# Reshaping a nanobody against an archaeal DUF2283 protein

The starting design is a 120-residue nanobody modelled against a DUF2283 domain-containing protein from a Candidatus Pacearchaeota archaeon. All structures and binding effects here are computed; none are measured.

Target sequence: MNGPIDIHYDPEGDLLEILFKESPSDGYSEEIEPGVFIHRSEEDNEIYGIGIISFRKRPQVLKEILNRVNVDLPLDIIGR

Starting nanobody: QVQLQESGGGLVQAGGSLRLSCAASGSTFSILIMGWYRQAPGKEREFVAGILLESLPKYADSVKGRFTISRDNDTVYLQMNSLKPEDTAVYYCAASTNNSISPEPVGDYWGQGTQVTVSS

A model of the two together, with the target as the first chain:
Amino acid sequence: MNGPIDIHYDPEGDLLEILFKESPSDGYSEEIEPGVFIHRSEEDNEIYGIGIISFRKRPQVLKEILNRVNVDLPLDIIGR
Amino acid sequence: QVQLQESGGGLVQAGGSLRLSCAASGSTFSILIMGWYRQAPGKEREFVAGILLESLPKYADSVKGRFTISRDNDTVYLQMNSLKPEDTAVYYCAASTNNSISPEPVGDYWGQGTQVTVSS
Repeated sequence: MNGPIDIHYDPEGDLLEILFKESPSDGYSEEIEPGVFIHRSEEDNEIYGIGIISFRKRPQVLKEILNRVNVDLPLDIIGR
Repeated sequence: QVQLQESGGGLVQAGGSLRLSCAASGSTFSILIMGWYRQAPGKEREFVAGILLESLPKYADSVKGRFTISRDNDTVYLQMNSLKPEDTAVYYCAASTNNSISPEPVGDYWGQGTQVTVSS
């Protein structure tokens, strides 16, 4: 499933947030490690996003969590 | 607004190396993805490499293992090793800002391009 992907980085909070699909109204966040979150729909438990707090202190975590949730984040979408 | 300025292109013999740089200026706090595309004469522009923030590089299969992308704040680099004549192209720096929810392209800004020519 490759719907629109939304990537946000808040430099003030050092928060990286990636949504793989539109946020559901029943979404919740599961902290799987300190400051690392998976966002799920409560009804079907499908993952719709991830969050990482203090991202610049541990940038390798992004690759790790993307592998864990089995998502390949395409970066070849500039200029399409 | 963001402006991108490439440098480092030139003429090099096959097997050689070249390092491209692209400096971003303007409202750069919002730049999320930076990358490189290339266009050879008579061909469509193609993705070469991209990087999310400073952390997640991605490469086209044709350059994997030979090219390395890196980013230091508002400057992105492309180290090109083991160059082949087939790598001859104009190389364009590209940048995408925060917030792309649309299926439309995420890259909003392009450099003017720098010529890379690899002679046999």

Numbering runs sequentially along each chain, without an antibody scheme. The binder's CDR1 rests on target Ile7 and Leu75. CDR2 covers a greasy patch including target Phe55, Leu62, Leu73 and Leu75, while CDR3 reaches target Tyr9. Framework residues Tyr37, Phe47 and Trp110 meet the target's Leu75–Ile78 loop.

Each mutant is compared with the working design, the best so far. Replaced residues always belong to the binder, and the residues they touch belong to the target.

## Glu54Tyr + Leu56Val + Lys58Tyr + Pro105Val

Q: In CDR2, Glu54 and Lys58 form salt bridges with Arg56 and Asp72, and Leu56 touches Leu62 and Leu73. Pro105 has no steady partner. What does replacing them do?

A: The mutant is much less likely to bind, by the model, and finds no reliable pose. Shortening Leu56 may loosen the packing, but no replacement is isolated.

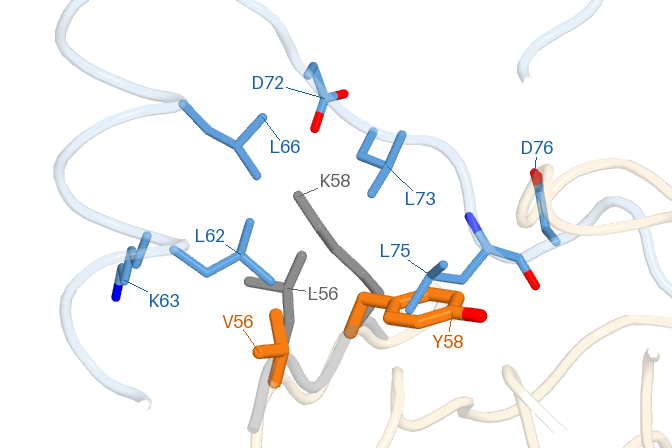
Leu56Val and Lys58Tyr overlaid on the earlier pose near target Leu62, Asp72 and Leu75, with old side chains gray, new ones orange and target residues blue. Dashes in these pictures mark polar contacts in a single prediction; the discussion ignores those that don't recur across predictions.

## Leu56Phe + Ser100Ala + Gly107Pro

Q: Only Leu56 has steady partners here, Leu62 and Leu73. How does a ring fare in its place, alongside two CDR3 replacements?

A: The combination is predicted to diminish binding, and its placement is uncertain. The ring may fit poorly, or proline may constrain CDR3.

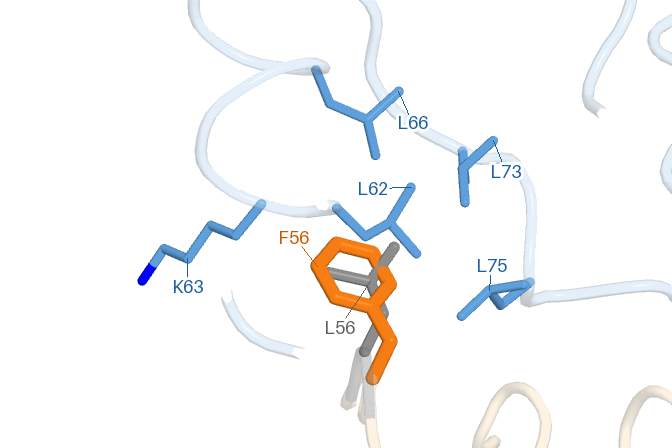
Leu56Phe near target Leu62, Leu66 and Leu73.

## Leu52Lys + Leu56Asn + Ala95Pro

Q: Leu52 lies against Ile7 and Leu75, Leu56 against Leu62 and Leu73, and Ala95 grazes Ile78. What happens when both leucines turn polar?

A: Predicted binding falls sharply, with no dependable pose. Burying polar groups against hydrocarbon is probably costly, and proline may distort the backbone.

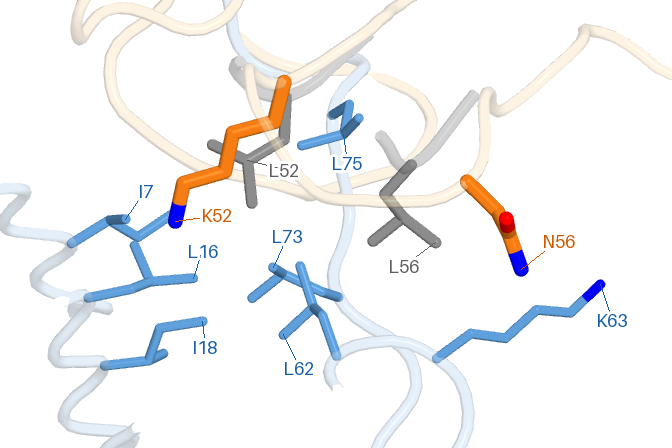
Leu52Lys and Leu56Asn overlaid on the earlier pose near target Ile7, Leu62 and Leu75.

## Leu32Ile + Gly50Ser + Ser55Lys + Leu56Ile

Q: Leu32 touches Ile7, and Leu56 touches Leu62 and Leu73. Gly50 skims Leu75, while Ser55 skims Phe55 and Pro59. How does this set fare?

A: By the model, binding becomes far less likely. No clear pose emerges, though crowding by lysine is one possible cause.

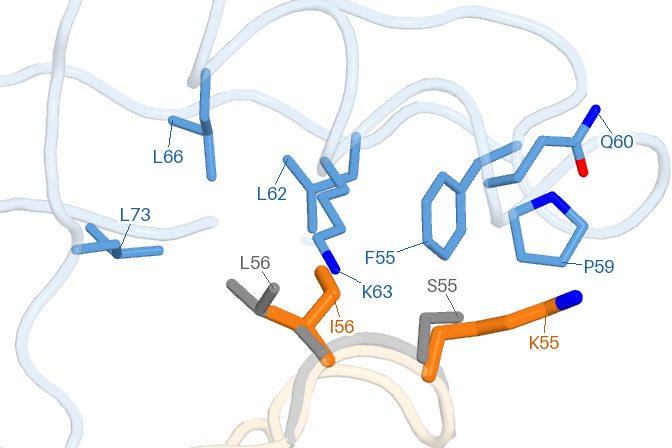
Leu56Ile and Ser55Lys overlaid on the earlier pose near target Phe55, Pro59 and Leu62.

## Leu32Met + Ile51Val + Val106Tyr + Gly107Ala

Q: Leu32 meets Ile7, Ile51 brushes Leu75, and the CDR3 pair has no steady contact. What follows from replacing all four?

A: The mutant is less likely to bind, by the model. Its pose is unresolved, so contacts cannot explain the decline.

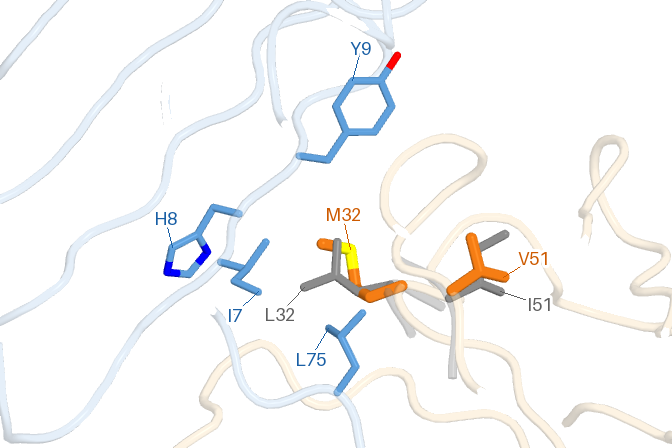
Leu32Met and Ile51Val near target Ile7 and Leu75.

## Lys58Asp

Q: Lys58 pairs with Asp72 and leans on Leu75. What does reversing its charge do?

A: It is predicted to boost binding, and this mutant becomes the working design. Asp58 still touches Leu75 and now hydrogen-bonds to its backbone. Binder Tyr37 gains a hydrogen bond to target Asp76, while binder Ile33 leaves Leu75. A short side chain anchored to the backbone seems more useful here than a flexible salt bridge.

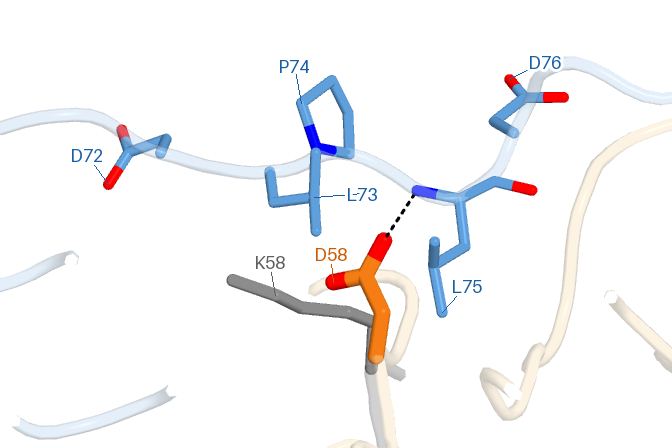
Lys58Asp near target Asp72, Leu75 and Asp76.

## Leu52Tyr

Q: Leu52 nestles against Ile7 and Leu75. How does tyrosine compare?

A: This replacement alone makes binding much less likely, by the model, and leaves no trustworthy pose. Together with the earlier lysine mutant, it suggests a snug site that resists longer, polar-tipped side chains.

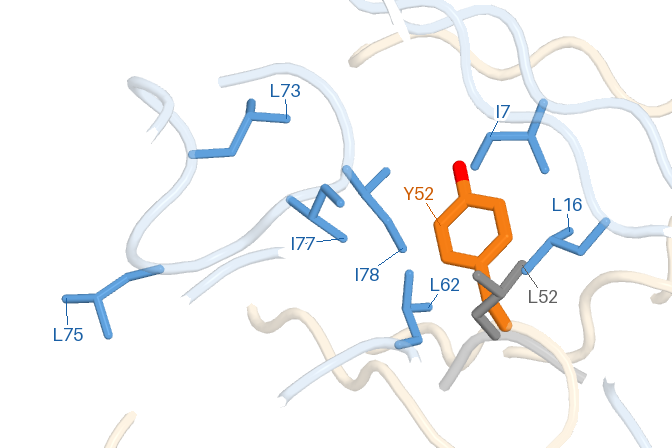
Leu52Tyr near target Ile7, Leu62 and Leu75.

## Ile31Leu + Asn98Glu + Asn99Leu + Ile101Trp

Q: In CDR3, Asn98 hydrogen-bonds to Tyr9's backbone, Asn99 bonds to His8, and Ile101 touches Pro11. Ile31 has no steady partner. What do these replacements bring?

A: They are predicted to diminish binding. Leu99 pairs with Ile7's backbone and Trp101 spreads across Pro4–Asp6, Leu19, Lys21 and Glu22. However, both asparagines' hydrogen bonds vanish and binder Ser96 leaves Ile78, losses that may outweigh the new packing.

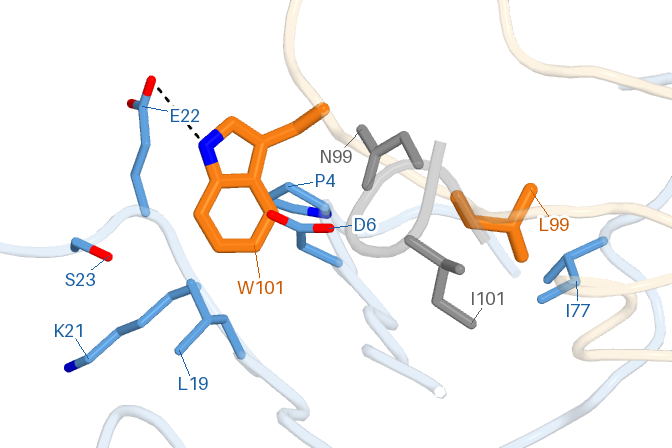
Ile101Trp and Asn99Leu near target Pro4, Lys21 and Ile77, with the old binder overlaid on the new pose.

## Leu32Phe + Ser96Asn + Asp108Ser

Q: Leu32 touches Ile7, Ser96 and Asp108 touch Ile78, and Asp108 also hydrogen-bonds to Gly79's backbone. How does this trio of replacements fare?

A: Binding is less likely, by the model. The packing survives, but the Gly79 bond disappears, as does binder Tyr37's bond to Ile78's backbone. Weaker anchoring of the target's tail is a plausible cause.

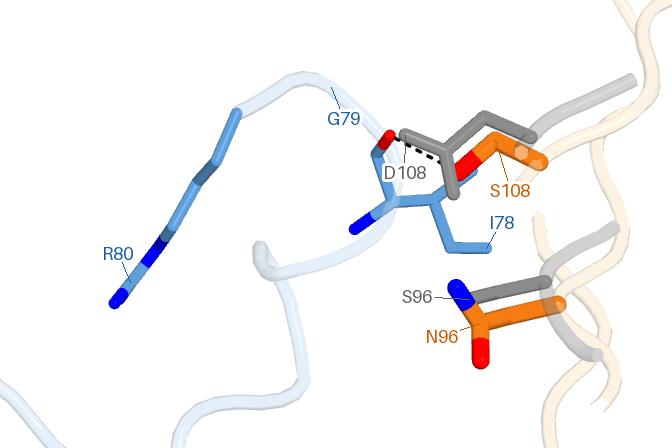
Asp108Ser and Ser96Asn near target Ile78 and Gly79.

## Gly50Arg + Ser55Val + Ala94Ser + Ala95Ser

Q: Gly50 grazes Leu75, Ser55 grazes Phe55 and Pro59, and the alanines sit by Ile78, Ala94 more closely. What happens when all four grow?

A: The set is predicted to diminish binding greatly, with no settled pose. Arginine may be too large and charged to sit beside Leu75.

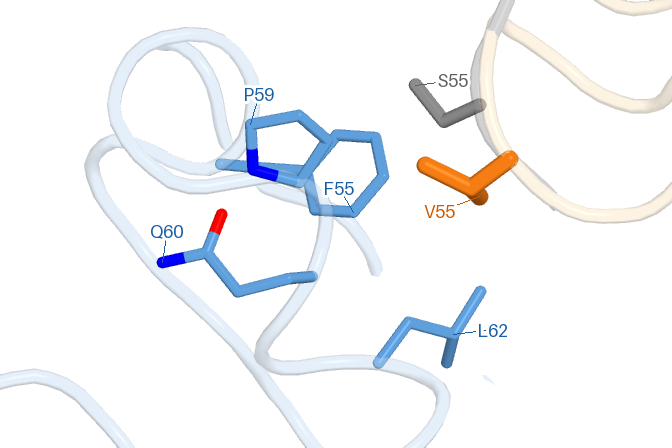
Ser55Val near target Phe55, Pro59 and Leu62.

## Gly50Ala + Asn99Phe + Ser100Lys

Q: Gly50 only brushes Leu75, while Asn99 hydrogen-bonds to His8 and Ser100 rests against it. What changes with this set?

A: The mutant is more likely to bind, by the model, and all three replacements carry forward. Ala50 presses on Leu75. Phe99 touches Pro4, Ile5, Ile7 and Ile77, while Lys100 makes little contact. Binder Phe99 and Ile101 pair backbones with target Ile7 and Ile5, suggesting that CDR3 extends the target's sheet. The credit cannot be divided from this mutant alone.

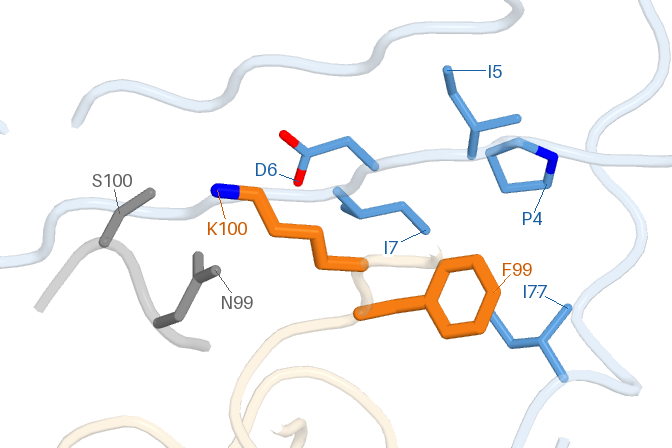
Asn99Phe and Ser100Lys near target Ile5, Ile7 and Ile77, with the old binder overlaid on the new pose.

## Ile31Leu + Leu53Trp + Pro57Leu + Ile101Leu

Q: Leu53 touches Tyr9 and Phe55, Pro57 skims Leu75, Ile101 pairs with Ile5, and Ile31 lacks a steady partner. What do these hydrophobic swaps do?

A: Together they are predicted to boost binding, giving a new working design. Trp53 lies against Phe55 and Arg56 and hydrogen-bonds to Arg56's backbone. The backbones of binder Phe29 and Leu31 also bond to Arg56, while positions 57 and 101 keep their contacts. The gain may come from enclosing that arginine.

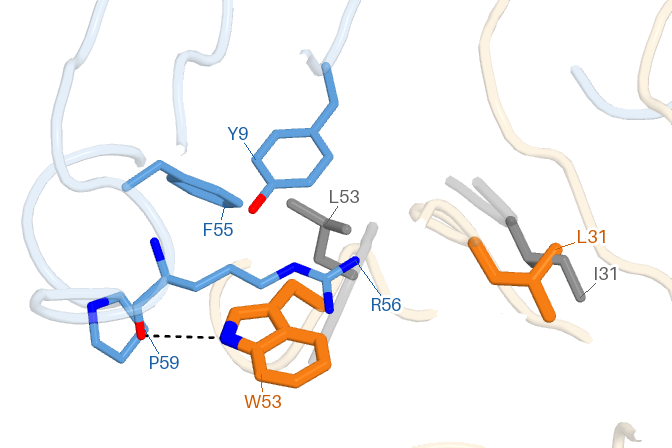
Leu53Trp and Ile31Leu near target Tyr9, Phe55 and Arg56.

## Leu31Trp + Leu57Tyr + Glu104Trp

Q: Leu31's backbone bonds to Arg56, Leu57 grazes Leu75, and Glu104 has no steady contact. How do aromatics fare here?

A: By the model, this mutant is far less likely to bind. No convincing pose remains, and the old contacts do not reveal why.

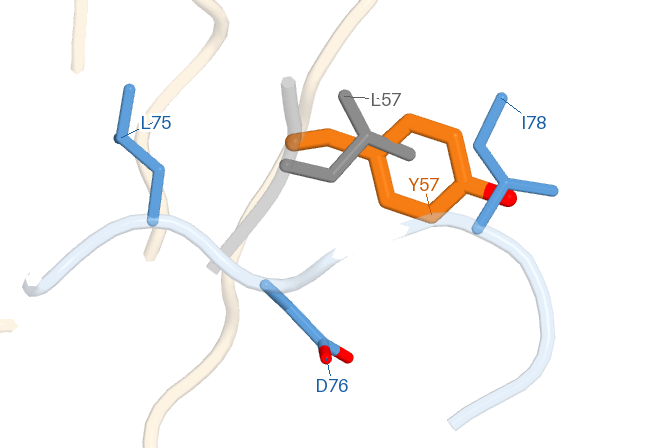
Leu57Tyr near target Leu75 and Asp76.

## Gly35Ser + Ile51Phe + Trp53Ile + Glu54Val

Q: Trp53 holds Phe55 and Arg56, while Gly35, Ile51 and Glu54 lightly touch Ile78, Leu75 and Pro59, respectively. What does replacing them do?

A: Predicted binding drops steeply, and the pose becomes uncertain. Isoleucine cannot supply tryptophan's side-chain hydrogen bond, which may be part of the cost.

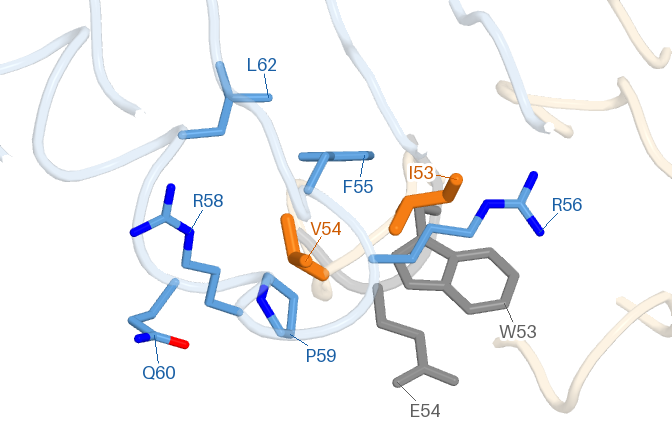
Trp53Ile and Glu54Val overlaid on the earlier pose near target Phe55, Arg56 and Pro59.

## Ala94Met

Q: Ala94 sits against Ile78. What does a longer side chain do there?

A: It is predicted to diminish binding. Met94 touches Ile77 instead, and binder Ile33 loses both Ile77 and Ile78. The extra bulk probably displaces the target's tail.

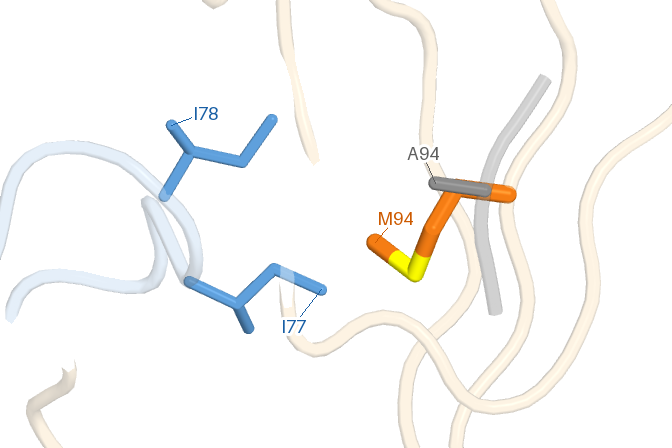
Ala94Met near target Ile77 and Ile78.

## Trp53Leu + Ser55Trp + Leu101Gln + Ser102Ala

Q: Trp53 meets Phe55 and Arg56. Ser55 now fits against Phe55, Pro59 and Leu62, bonding to Pro59's backbone. Leu101 pairs with Ile5, and Ser102 has no steady partner. How does this combination fare?

A: It is much less likely to bind, by the model, and no firm pose appears. Crowding at position 55 is plausible, since lysine and valine there also accompanied large declines, though never alone.

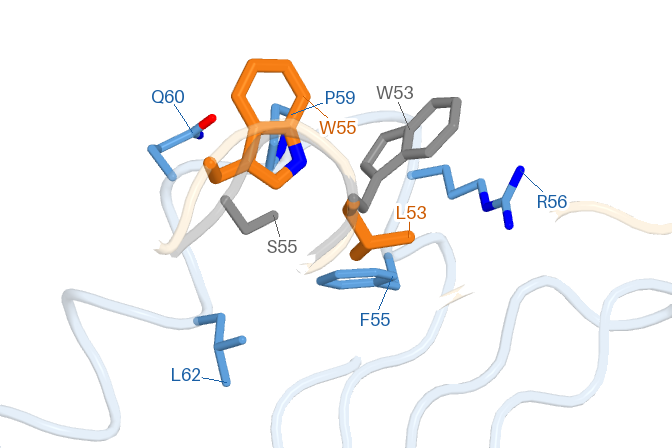
Ser55Trp and Trp53Leu overlaid on the earlier pose near target Phe55, Arg56 and Pro59.

## Phe99Leu

Q: Phe99 touches Pro4, Ile5, Ile7 and Ile77 and pairs with Ile7's backbone. How does leucine compare?

A: The model makes binding less likely. Leu99 keeps the backbone pairing and Ile77 but loses the other packing, and binder Asn98 loses its hydrogen bond to His8. The broader ring appears to fill this site better.

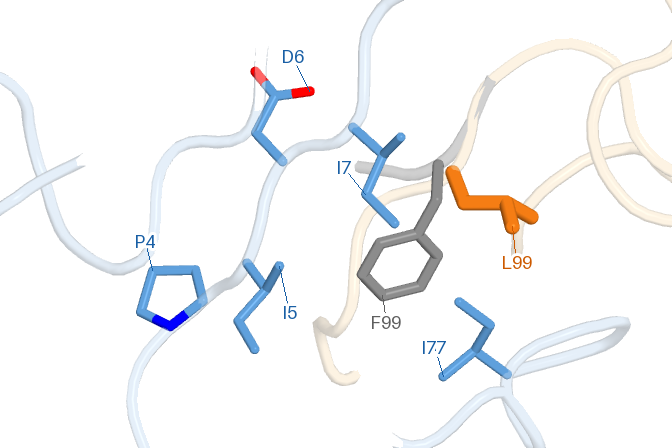
Phe99Leu near target Pro4, Ile5, Ile7 and Ile77.

## Phe29Ile + Ile33Val + Asn98Leu + Asp108Gln

Q: Phe29's backbone bonds to Arg56, and Ile33 touches Ile77 and Ile78. Asn98 hydrogen-bonds to His8 and Tyr9, and Asp108 to Gly79. What do these replacements yield?

A: They are predicted to diminish binding severely, leaving no credible pose. Disturbing several anchors at once is a likely reason.

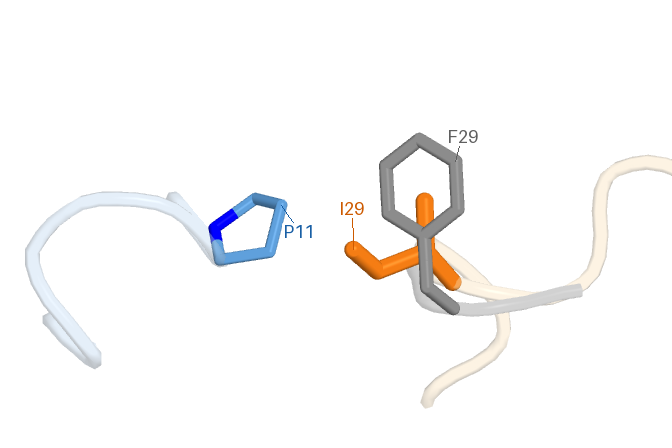
Phe29Ile overlaid on the earlier pose near target Pro11.

## What this target wants

The best design carries Ile31Leu + Gly50Ala + Leu53Trp + Pro57Leu + Lys58Asp + Asn99Phe + Ser100Lys + Ile101Leu. By the model, it is far more likely to bind than the start, with a confidently predicted interface.

Final nanobody: QVQLQESGGGLVQAGGSLRLSCAASGSTFSLLIMGWYRQAPGKEREFVAAILWESLLDYADSVKGRFTISRDNDTVYLQMNSLKPEDTAVYYCAASTNFKLSPEPVGDYWGQGTQVTVSS

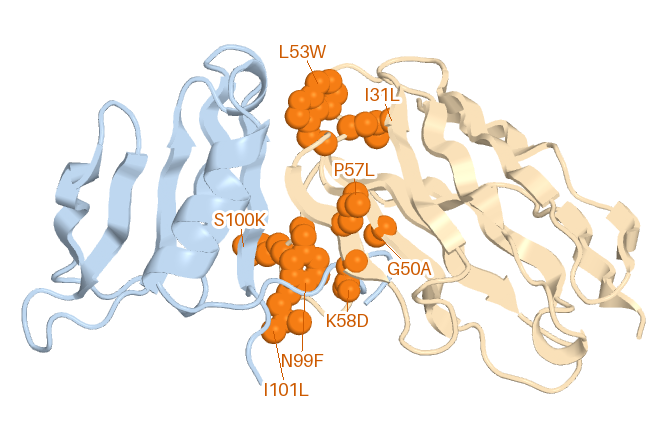
The final complex, with the target pale blue, the binder pale orange and side chains that differ from the start shown as orange spheres.

The predictions favor leucines at binder positions 52 and 56 against the target's Leu62 and Leu75 patch, with small neighbors at 50 and 55. They favor Trp53 beside target Arg56, and Asp58 reaching the backbone of target Leu75. In CDR3, they favor backbone pairing with target Ile5 and Ile7, an aromatic ring at 99, and polar anchors at 98 and 108. Binder Ile33, Tyr37, Ala94 and Trp110 cradle target Ile78.

The clearest things to avoid, each tested alone, are tyrosine at 52, methionine at 94 and leucine in place of Phe99. Evidence from combined replacements is weaker, but the predictions also discourage bulk at 50 and 55, replacing Leu56, and giving up hydrogen bonds to the target's backbone.